The surface this nanobody covers is made mostly of loops, with a little strand at its edges. It offers acidic side chains, exposed backbone, and nonpolar patches of leucine, proline and aromatic rings. It belongs to an FHA domain-containing protein from Amycolatopsis orientalis.

Target sequence: MSDEGRSDPDPLAHTSRTVSAPVPRPSEEPQAAAPVIPRPGATLNIVRGPGIQEPVTIELTKDTTVVGRHPSSDVVLNDPTVSRHHIELRRSGGEVVITDLGSLNGTYVNRIPMDRRVLADGDMVWVGRYRLLFRSGE

Starting nanobody: QVQLQESGGGLVQPGGSLRLSCAASGFTLSSYINRWYRQAPGEEREFVAFINKGGSYINYADSVKGRFTISRDNGKNTLYLQMNSLKPEDTAVYFCVAFLGPGEKSWGQGTQVTVSS

In silico complex, binder last:
């Protein structure tokens, strides 16, 4: 059954069959030192999970945002189903790339297990029992 | 029912090589068999390698980079781990895993790899 979420929208996909080394990241367009101007930007919105009674909006203002159970994470999801450092969200070239940091329970985007993906507006991310809605801001 | 079967483990001397296989049976869920983990005695299970559905993105734990190669044959529902230049620190039970949905996963039985002189 291929009704939903089974396609792999991974923007890093290409035709390699066997790769003996890590595939390079897709973008060489890092936009370091962008102007410090407050503007609408990408958000990660916690819409479901333990202790979540209404959505929690997190602005992705840092170059790198770590989400995990450990208190040192930028976004702390204190639940046993979340690894200490579960995912990383990296801003690069106007895109946000999600990367699973070796979590025990995995990371899903739109119900498909992923290690790394360029997020698109409306993508739903599962981290343990949490559901996180990505909004690109544009 | 999805079942995962690892094979190819064994005893090998330092510097040797092994190729692990993880075969899935049941429905065609091979696109969800993307990762190898390992567990050394007295330690927590740790990530080893990842390959995405299309095969275009691969990631390794730092401890195995340059020595291990993950691959997958979706037509055979089989995930592979080629392990070269093995070290005693690689001694562990190696597992593949199918991530079936949030909070739902299926592990294989594991295959023992022992690197000892």
């Amino acid at each position: 059954m291929s009704d939903e979420g089974r396609s792999d929208p991974d923007p890093l996909a290409h035709t390699s069959r066997t790769v003996s080394a890590p595939v390079p990241r897709p973008s060489e367009e890092p936009q370091a030192a962008a102007p410090v101007i407050p503007r609408p930007g990408a958000t990660l919105n916690i819409v479901r999970g333990p202790g979540i009674q209404e959505p929690v909006t997190i602005e992705l203002t840092k170059d790198t945002t770590v989400v995990g159970r450990h208190p040192s994470s930028d976004v702390v999801l204190n639940d046993p189903t979340v690894s200490r450092h579960h995912i990383e969200l990296r801003r690069s070239g106007g895109e946000v790339v999600i990367t699973d940091l070796g979590s025990l329970n995995g990371t899903y985007v739109n119900r498909i297990p992923m290690d790394r993906r360029v997020l698109a507006d409306g993508d739903m991310v599962w981290v343990g029992r949490y559901r996180l809605l990505f909004r690109s801001g544009e | 029912q999805v079942q995962l079967q690892e094979s190819g483990g064994g005893l090998v001397q330092p510097g040797g090589s092994l190729r692990l296989s993880c075969a899935a049976s049941g429905f065609t869920l091979s696109s969800y068999i993307n990762r190898w983990y390992r567990q050394a005695p007295g330690e927590e299970r740790e990530f080893v390698a990842f390959i995405n559905k299309g095969g275009s993105y691969i990631n390794y734990a730092d401890s195995v980079k340059g020595r291990f190669t993950i691959s997958r044959d979706n037509g055979k529902n089989t995930l592979y781990l080629q392990m070269n230049s093995l070290k005693p620190e690689d001694t562990a039970v190696y597992f593949c895993v199918a991530f079936l949905g949030p909070g739902e996963k299926s592990w294989g039985q594991g295959t023992q790899v022992t690197v000892s002189s």

Positions are numbered straight along each chain, without an antibody numbering scheme. Every structure and every change in binding described here is calculated, and none is measured. Each variant is compared with the working design, the best one so far, which at first is the starting nanobody.

What happens with two CDR2 swaps, K to H at position 53 and Y to R at position 57? K53 has no steady contact, while Y57 lies against the target's D115 and R116.

Prediction: Binding is greatly reduced, and the variant cannot be placed with confidence. An arginine near the target's R116 might be repelled, but the two swaps cannot be judged separately.

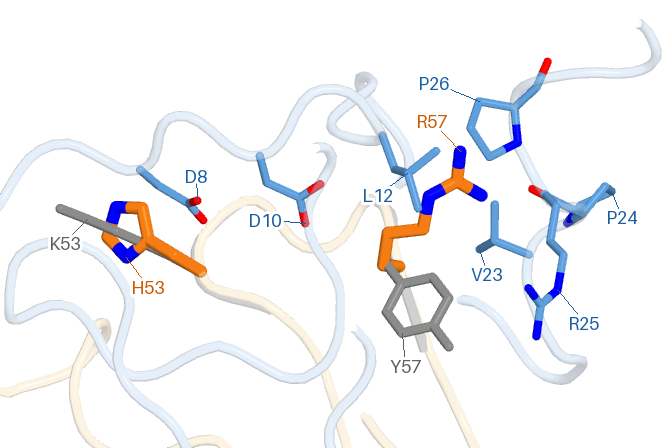
Y to R at 57 and K to H at 53, overlaid on the earlier pose near target D8, D10 and R25, with old side chains gray, new ones orange and target residues blue. Here and below, any dashes link polar atoms that lie close in one sampled model; a bond that most other predictions lack is treated as absent in the text.

How about F to L at position 50 with G to D at position 101? F50, in CDR2, rests on the target's D115, and G101, in CDR3, makes a backbone hydrogen bond to the target's Y108.

Prediction: This is a poorer predicted binder, with an uncertain pose. Either the lost ring or a charge beside that hydrogen bond could be responsible.

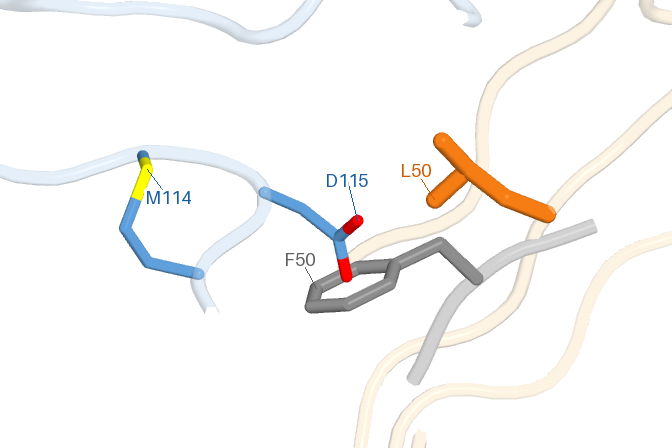
F to L at 50, with target M114 and D115.

What does P to W at position 102 do? This CDR3 proline sits against the target's Y108 and W126.

Prediction: The calculation strongly disfavors it and finds no reliable pose. Proline probably both shapes the loop and fits snugly against the two rings, jobs that a bulky tryptophan may not manage.

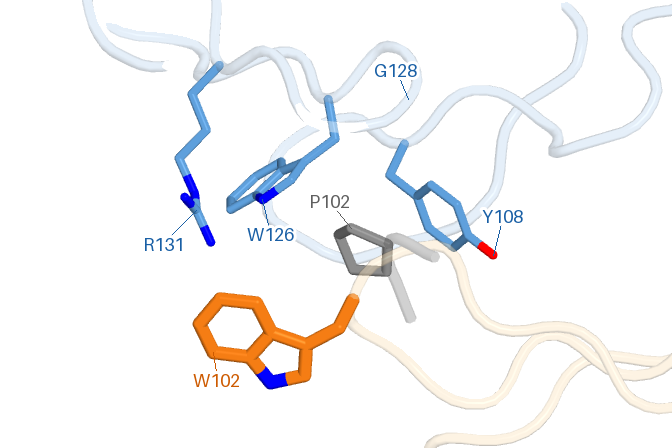
P to W at 102, overlaid on the earlier pose, with target Y108 and W126.

Does it matter if CDR2 takes G to A at position 54 and S to V at position 56? Neither original residue keeps steady contact with the target.

Prediction: Predicted affinity is lower, and the placement is doubtful. Contacts do not explain this, though the loop may need glycine's flexibility to turn.

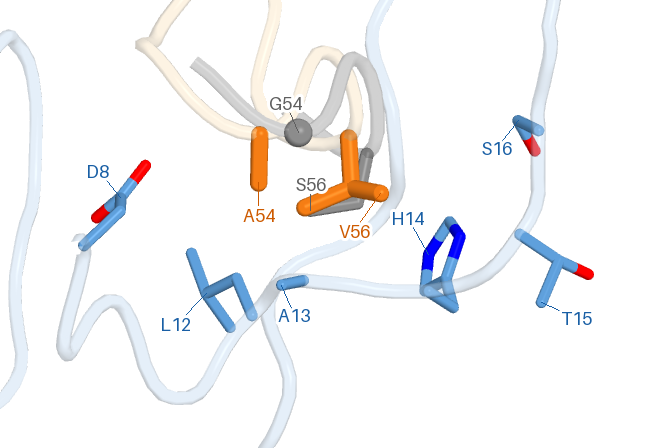
G to A at 54 and S to V at 56, overlaid on the earlier pose, with target L12, H14 and T15.

What follows from N to D at position 52 and K to N at position 105? N52, in CDR2, has no steady partner. K105, in CDR3, hydrogen-bonds to the target's N105 and the backbone of its L104.

Prediction: Binding is essentially unchanged, so the starting nanobody stays. In a shifted pose, the new asparagine bonds to the target's Y108 and the backbone of its N105. D52 finds no partner, and the binder's Y57 leaves the target's R116. Gains and losses may cancel.

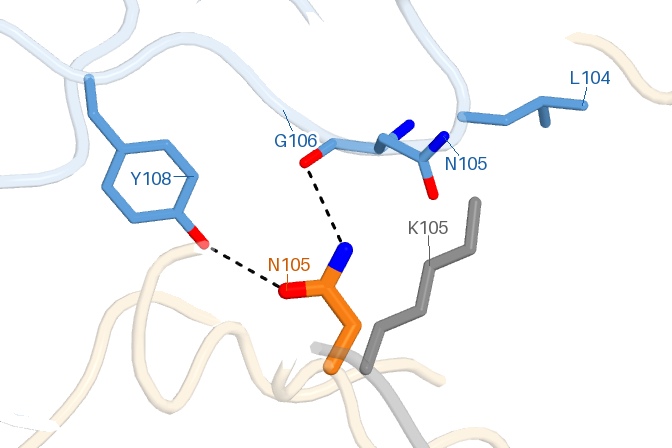
K to N at 105, with the old binder overlaid on the new pose, beside target L104, N105 and Y108.

What if K to N at position 105 comes with G to A at position 101? The lysine bonds to the target's L104 and N105, and the glycine backbone to its Y108.

Prediction: Binding is improved, and both swaps enter the working design. The pose shifts, with A101 keeping the backbone bond. The binder's N105 nestles against the target's N105, bonding to its side chain and backbone as well as to Y108. Alanine may steady the loop around this network, although neither swap is tested alone.

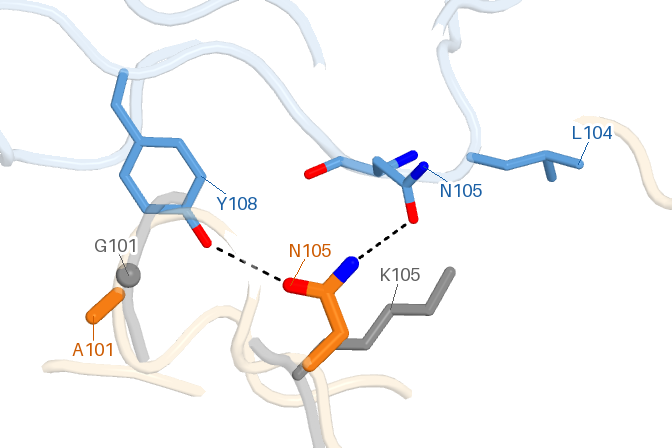
K to N at 105 and G to A at 101, with target L104, N105 and Y108.

And A to V at position 101? The alanine reaches the target's Y108 through a backbone hydrogen bond.

Prediction: Predicted affinity is far lower, and no dependable pose emerges. Valine branches right next to the backbone, which may work against the loop shape needed here.

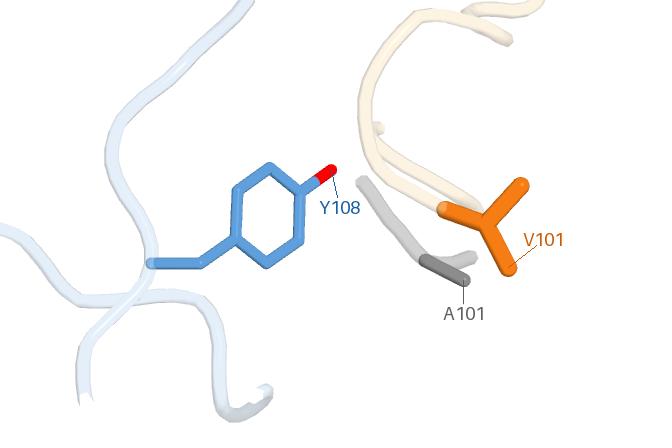
A to V at 101, with target Y108.

How does N to P at position 105 fare? The binder's asparagine bonds to the target's N105 and Y108.

Prediction: The variant is a much poorer predicted binder, and its position on the target is unresolved. Proline has no polar side chain and restricts the backbone, so it probably cannot sustain those bonds.

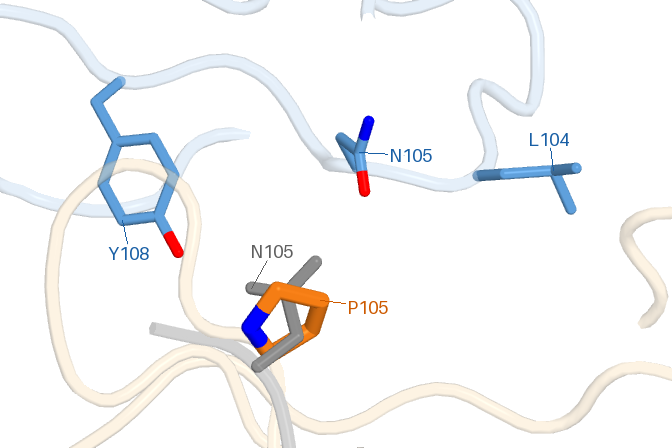
N to P at 105, overlaid on the earlier pose, with target L104, N105 and Y108.

What comes of F to L at position 50 with Y to I at position 57? Both rings lie against the target's D115. In the working design, Y57 also hydrogen-bonds to it and touches the target's R116.

Prediction: Binding is reduced. L50 still meets D115, but I57 only grazes it. As the pose moves, the binder's I33 and Y37 gain contacts, while its R35 and N105 each lose a hydrogen bond. Two purely aliphatic side chains probably offer an aspartate little.

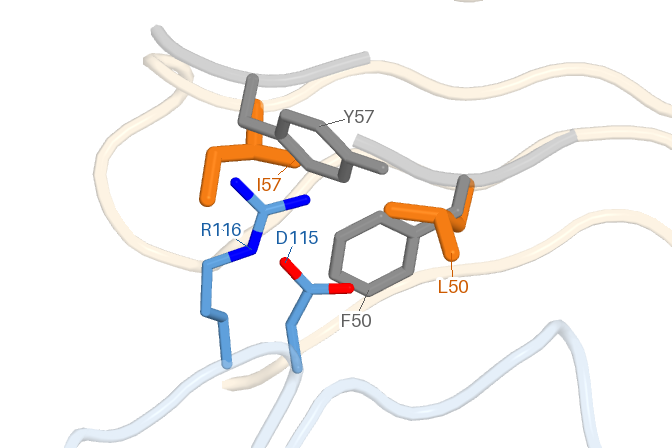
Y to I at 57 and F to L at 50, with the old binder overlaid on the new pose, beside target D115 and R116.

What about P to A at position 102 with N to D at position 105? The proline touches the target's Y108 and W126, and the asparagine bonds to its N105 and Y108.

Prediction: The pair is heavily disfavored by the calculation, which leaves the pose in doubt. Alanine gives up the proline ring and aspartate gives up a hydrogen-bond donor, and either could matter.

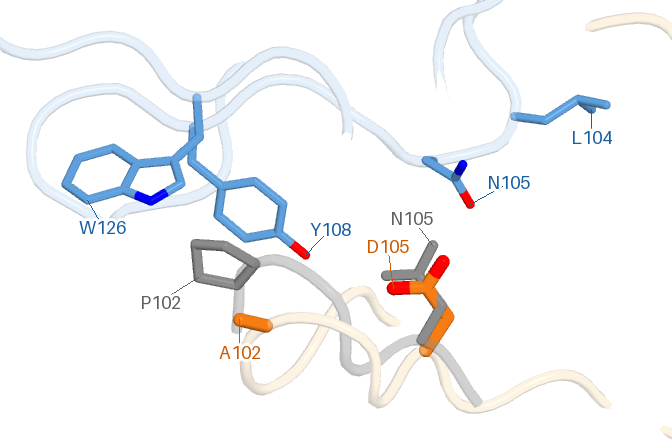
P to A at 102 and N to D at 105, overlaid on the earlier pose, with target N105, Y108 and W126.

What is the effect of A to Y at position 101 with N to K at position 105? Both current residues bond to the target's Y108, and the asparagine also engages the target's N105.

Prediction: Predicted affinity is lower. The pose shifts, and the lysine resumes its original bonds to the target's L104 and N105, with none to Y108. Y101 keeps the backbone bond, so size alone seems unlikely to explain the valine result.

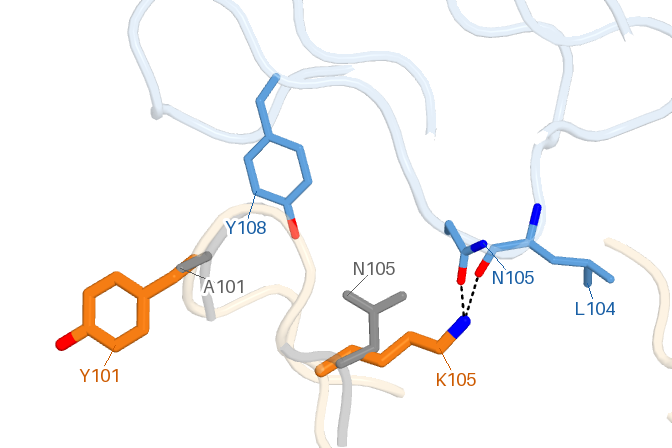
N to K at 105 and A to Y at 101, with target L104, N105 and Y108.

How does the interface respond to F to N at position 50? The phenylalanine ring rests against the target's D115.

Prediction: This is a better predicted binder and becomes the working design. N50 touches D115 and hydrogen-bonds to it, which neither phenylalanine nor leucine can do with its side chain. The pose shifts, bringing the binder's I33 onto the target's P113, M114 and D115, while the binder's R35, Y57 and N105 each give up a hydrogen bond. A small amide probably suits the carboxylate better.

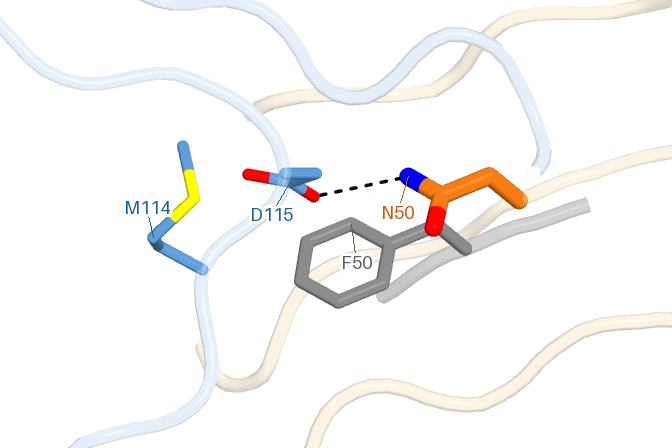
F to N at 50, with target M114 and D115.

What happens with N to H at position 52? The asparagine now just brushes the target's D115.

Prediction: Binding is sharply reduced. Yet H52 lies against D115 and hydrogen-bonds to it, while the binder's Y57 loses the target's R116. These contacts do not account for so large a drop, and an added hydrogen bond is evidently no guarantee of a gain.

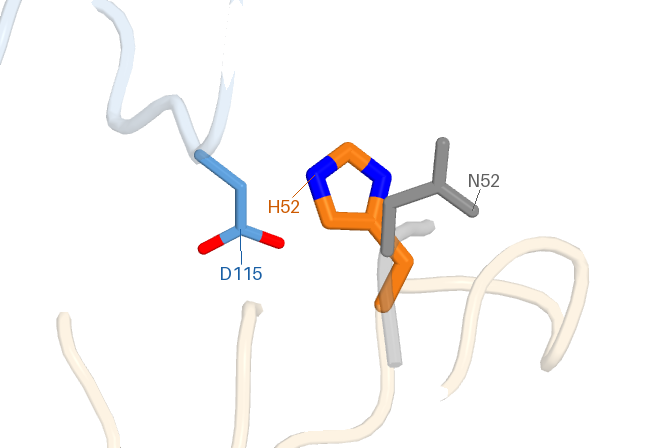
N to H at 52, with target D115.

What do I to M at position 33 and L to F at position 100 bring? I33, in CDR1, covers the target's P113, M114 and D115. L100, in CDR3, skims its Y108 and P113.

Prediction: The calculation favors the pair, and both are carried forward. M33 lies along M114 and D115, F100 only grazes P113, and the binder's F99 gains contact with that proline. The binder's Y37 loses the target's G102, and A101 loses its backbone bond. Nonpolar packing may be better, but the contacts give no clear cause.

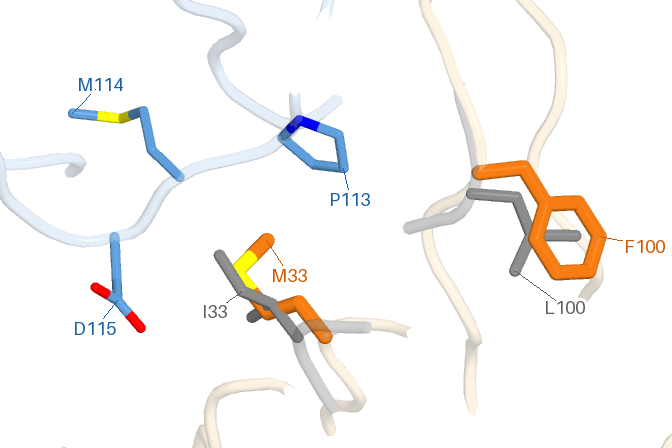
I to M at 33 and L to F at 100, with target P113, M114 and D115.

Where does F to I at position 99 lead? This CDR3 ring spans the target's N105, G106 and P113.

Prediction: Predicted affinity is much lower. I99 keeps only P113. In the shifted pose, the binder's P102 loses the target's R111, and the binder's N105 loses its bond to Y108. A broad, flat ring seems to bridge this patch as a branched chain cannot.

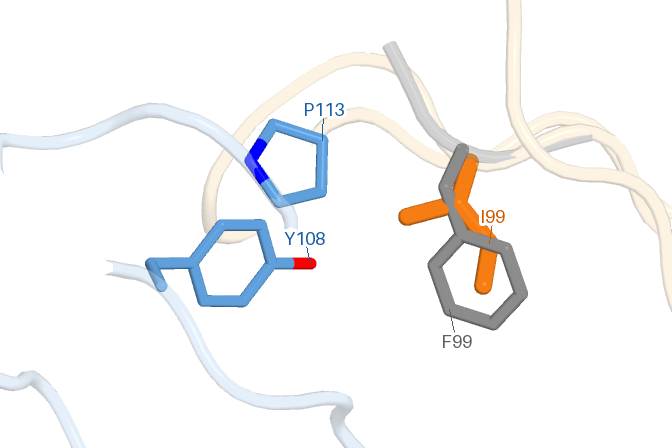
F to I at 99, with the old binder overlaid on the new pose, beside target Y108 and P113.

What about N to D at position 52 with E to Q at position 104? N52 lightly touches the target's D115, and E104, in CDR3, has no steady contact.

Prediction: Binding is improved, and the working design takes both swaps. D52 still only brushes D115, and Q104 grazes the target's Y108. The larger changes are indirect: the binder's R35 gains a salt bridge to D115, N50 trades its hydrogen bond there for packing, and A101 recovers its bond to Y108. These may explain the gain, but neither swap can be credited alone.

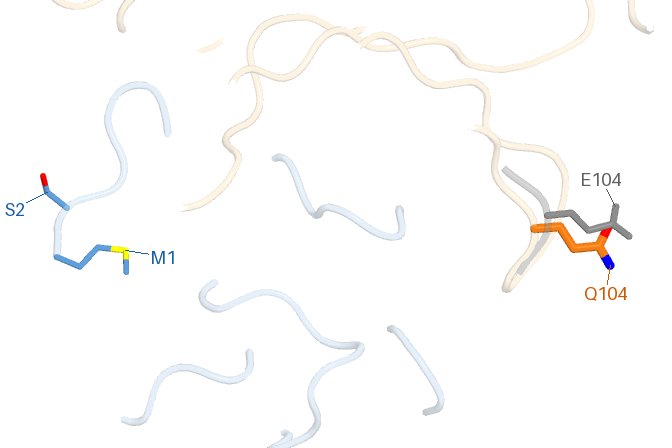
E to Q at 104, with target M1 and S2.

That variant is the best overall, with far higher predicted affinity than the start and a confidently modelled interface. It carries M33, N50, D52, F100, A101, Q104 and N105.

Final nanobody: QVQLQESGGGLVQPGGSLRLSCAASGFTLSSYMNRWYRQAPGEEREFVANIDKGGSYINYADSVKGRFTISRDNGKNTLYLQMNSLKPEDTAVYFCVAFFAPGQNSWGQGTQVTVSS

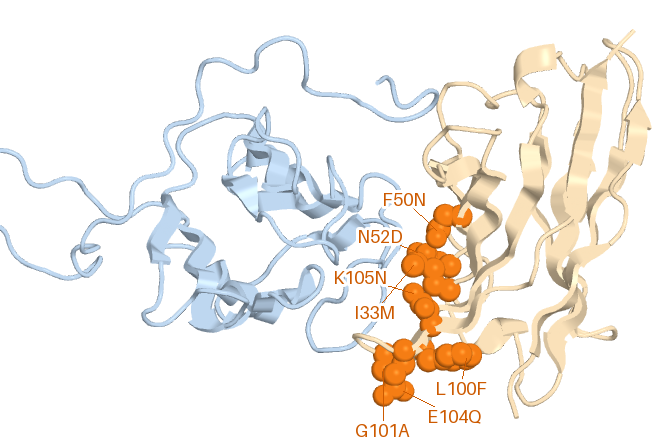
The final complex, with the target pale blue, the binder pale orange, and side chains that differ from the start as orange spheres.

The predictions favor a binder that answers the target's D100 and D115 with a positive charge, here R35, and sets a small amide at position 50 beside D115. Methionine at 33 covers the target's P113 and M114. The binder's framework residues Y37, R45, F47 and W107 hold the target's G102 to L104 loop, though no swap tests them or R35.

In CDR3, the calculation favors an aromatic ring at 99 across the target's N105, G106, Y108 and P113, alanine at 101 with its backbone bonded to Y108, and proline at 102 against Y108, R111 and W126. Asparagine at binder position 105 is favored together with that alanine, although it is not among the final model's main contacts.

The single swaps to avoid are histidine at 52, isoleucine at 99, valine at 101, tryptophan at 102 and proline at 105. Changes at 53, 54, 56 and 57 are also disfavored by the calculation, though they are tested only in pairs.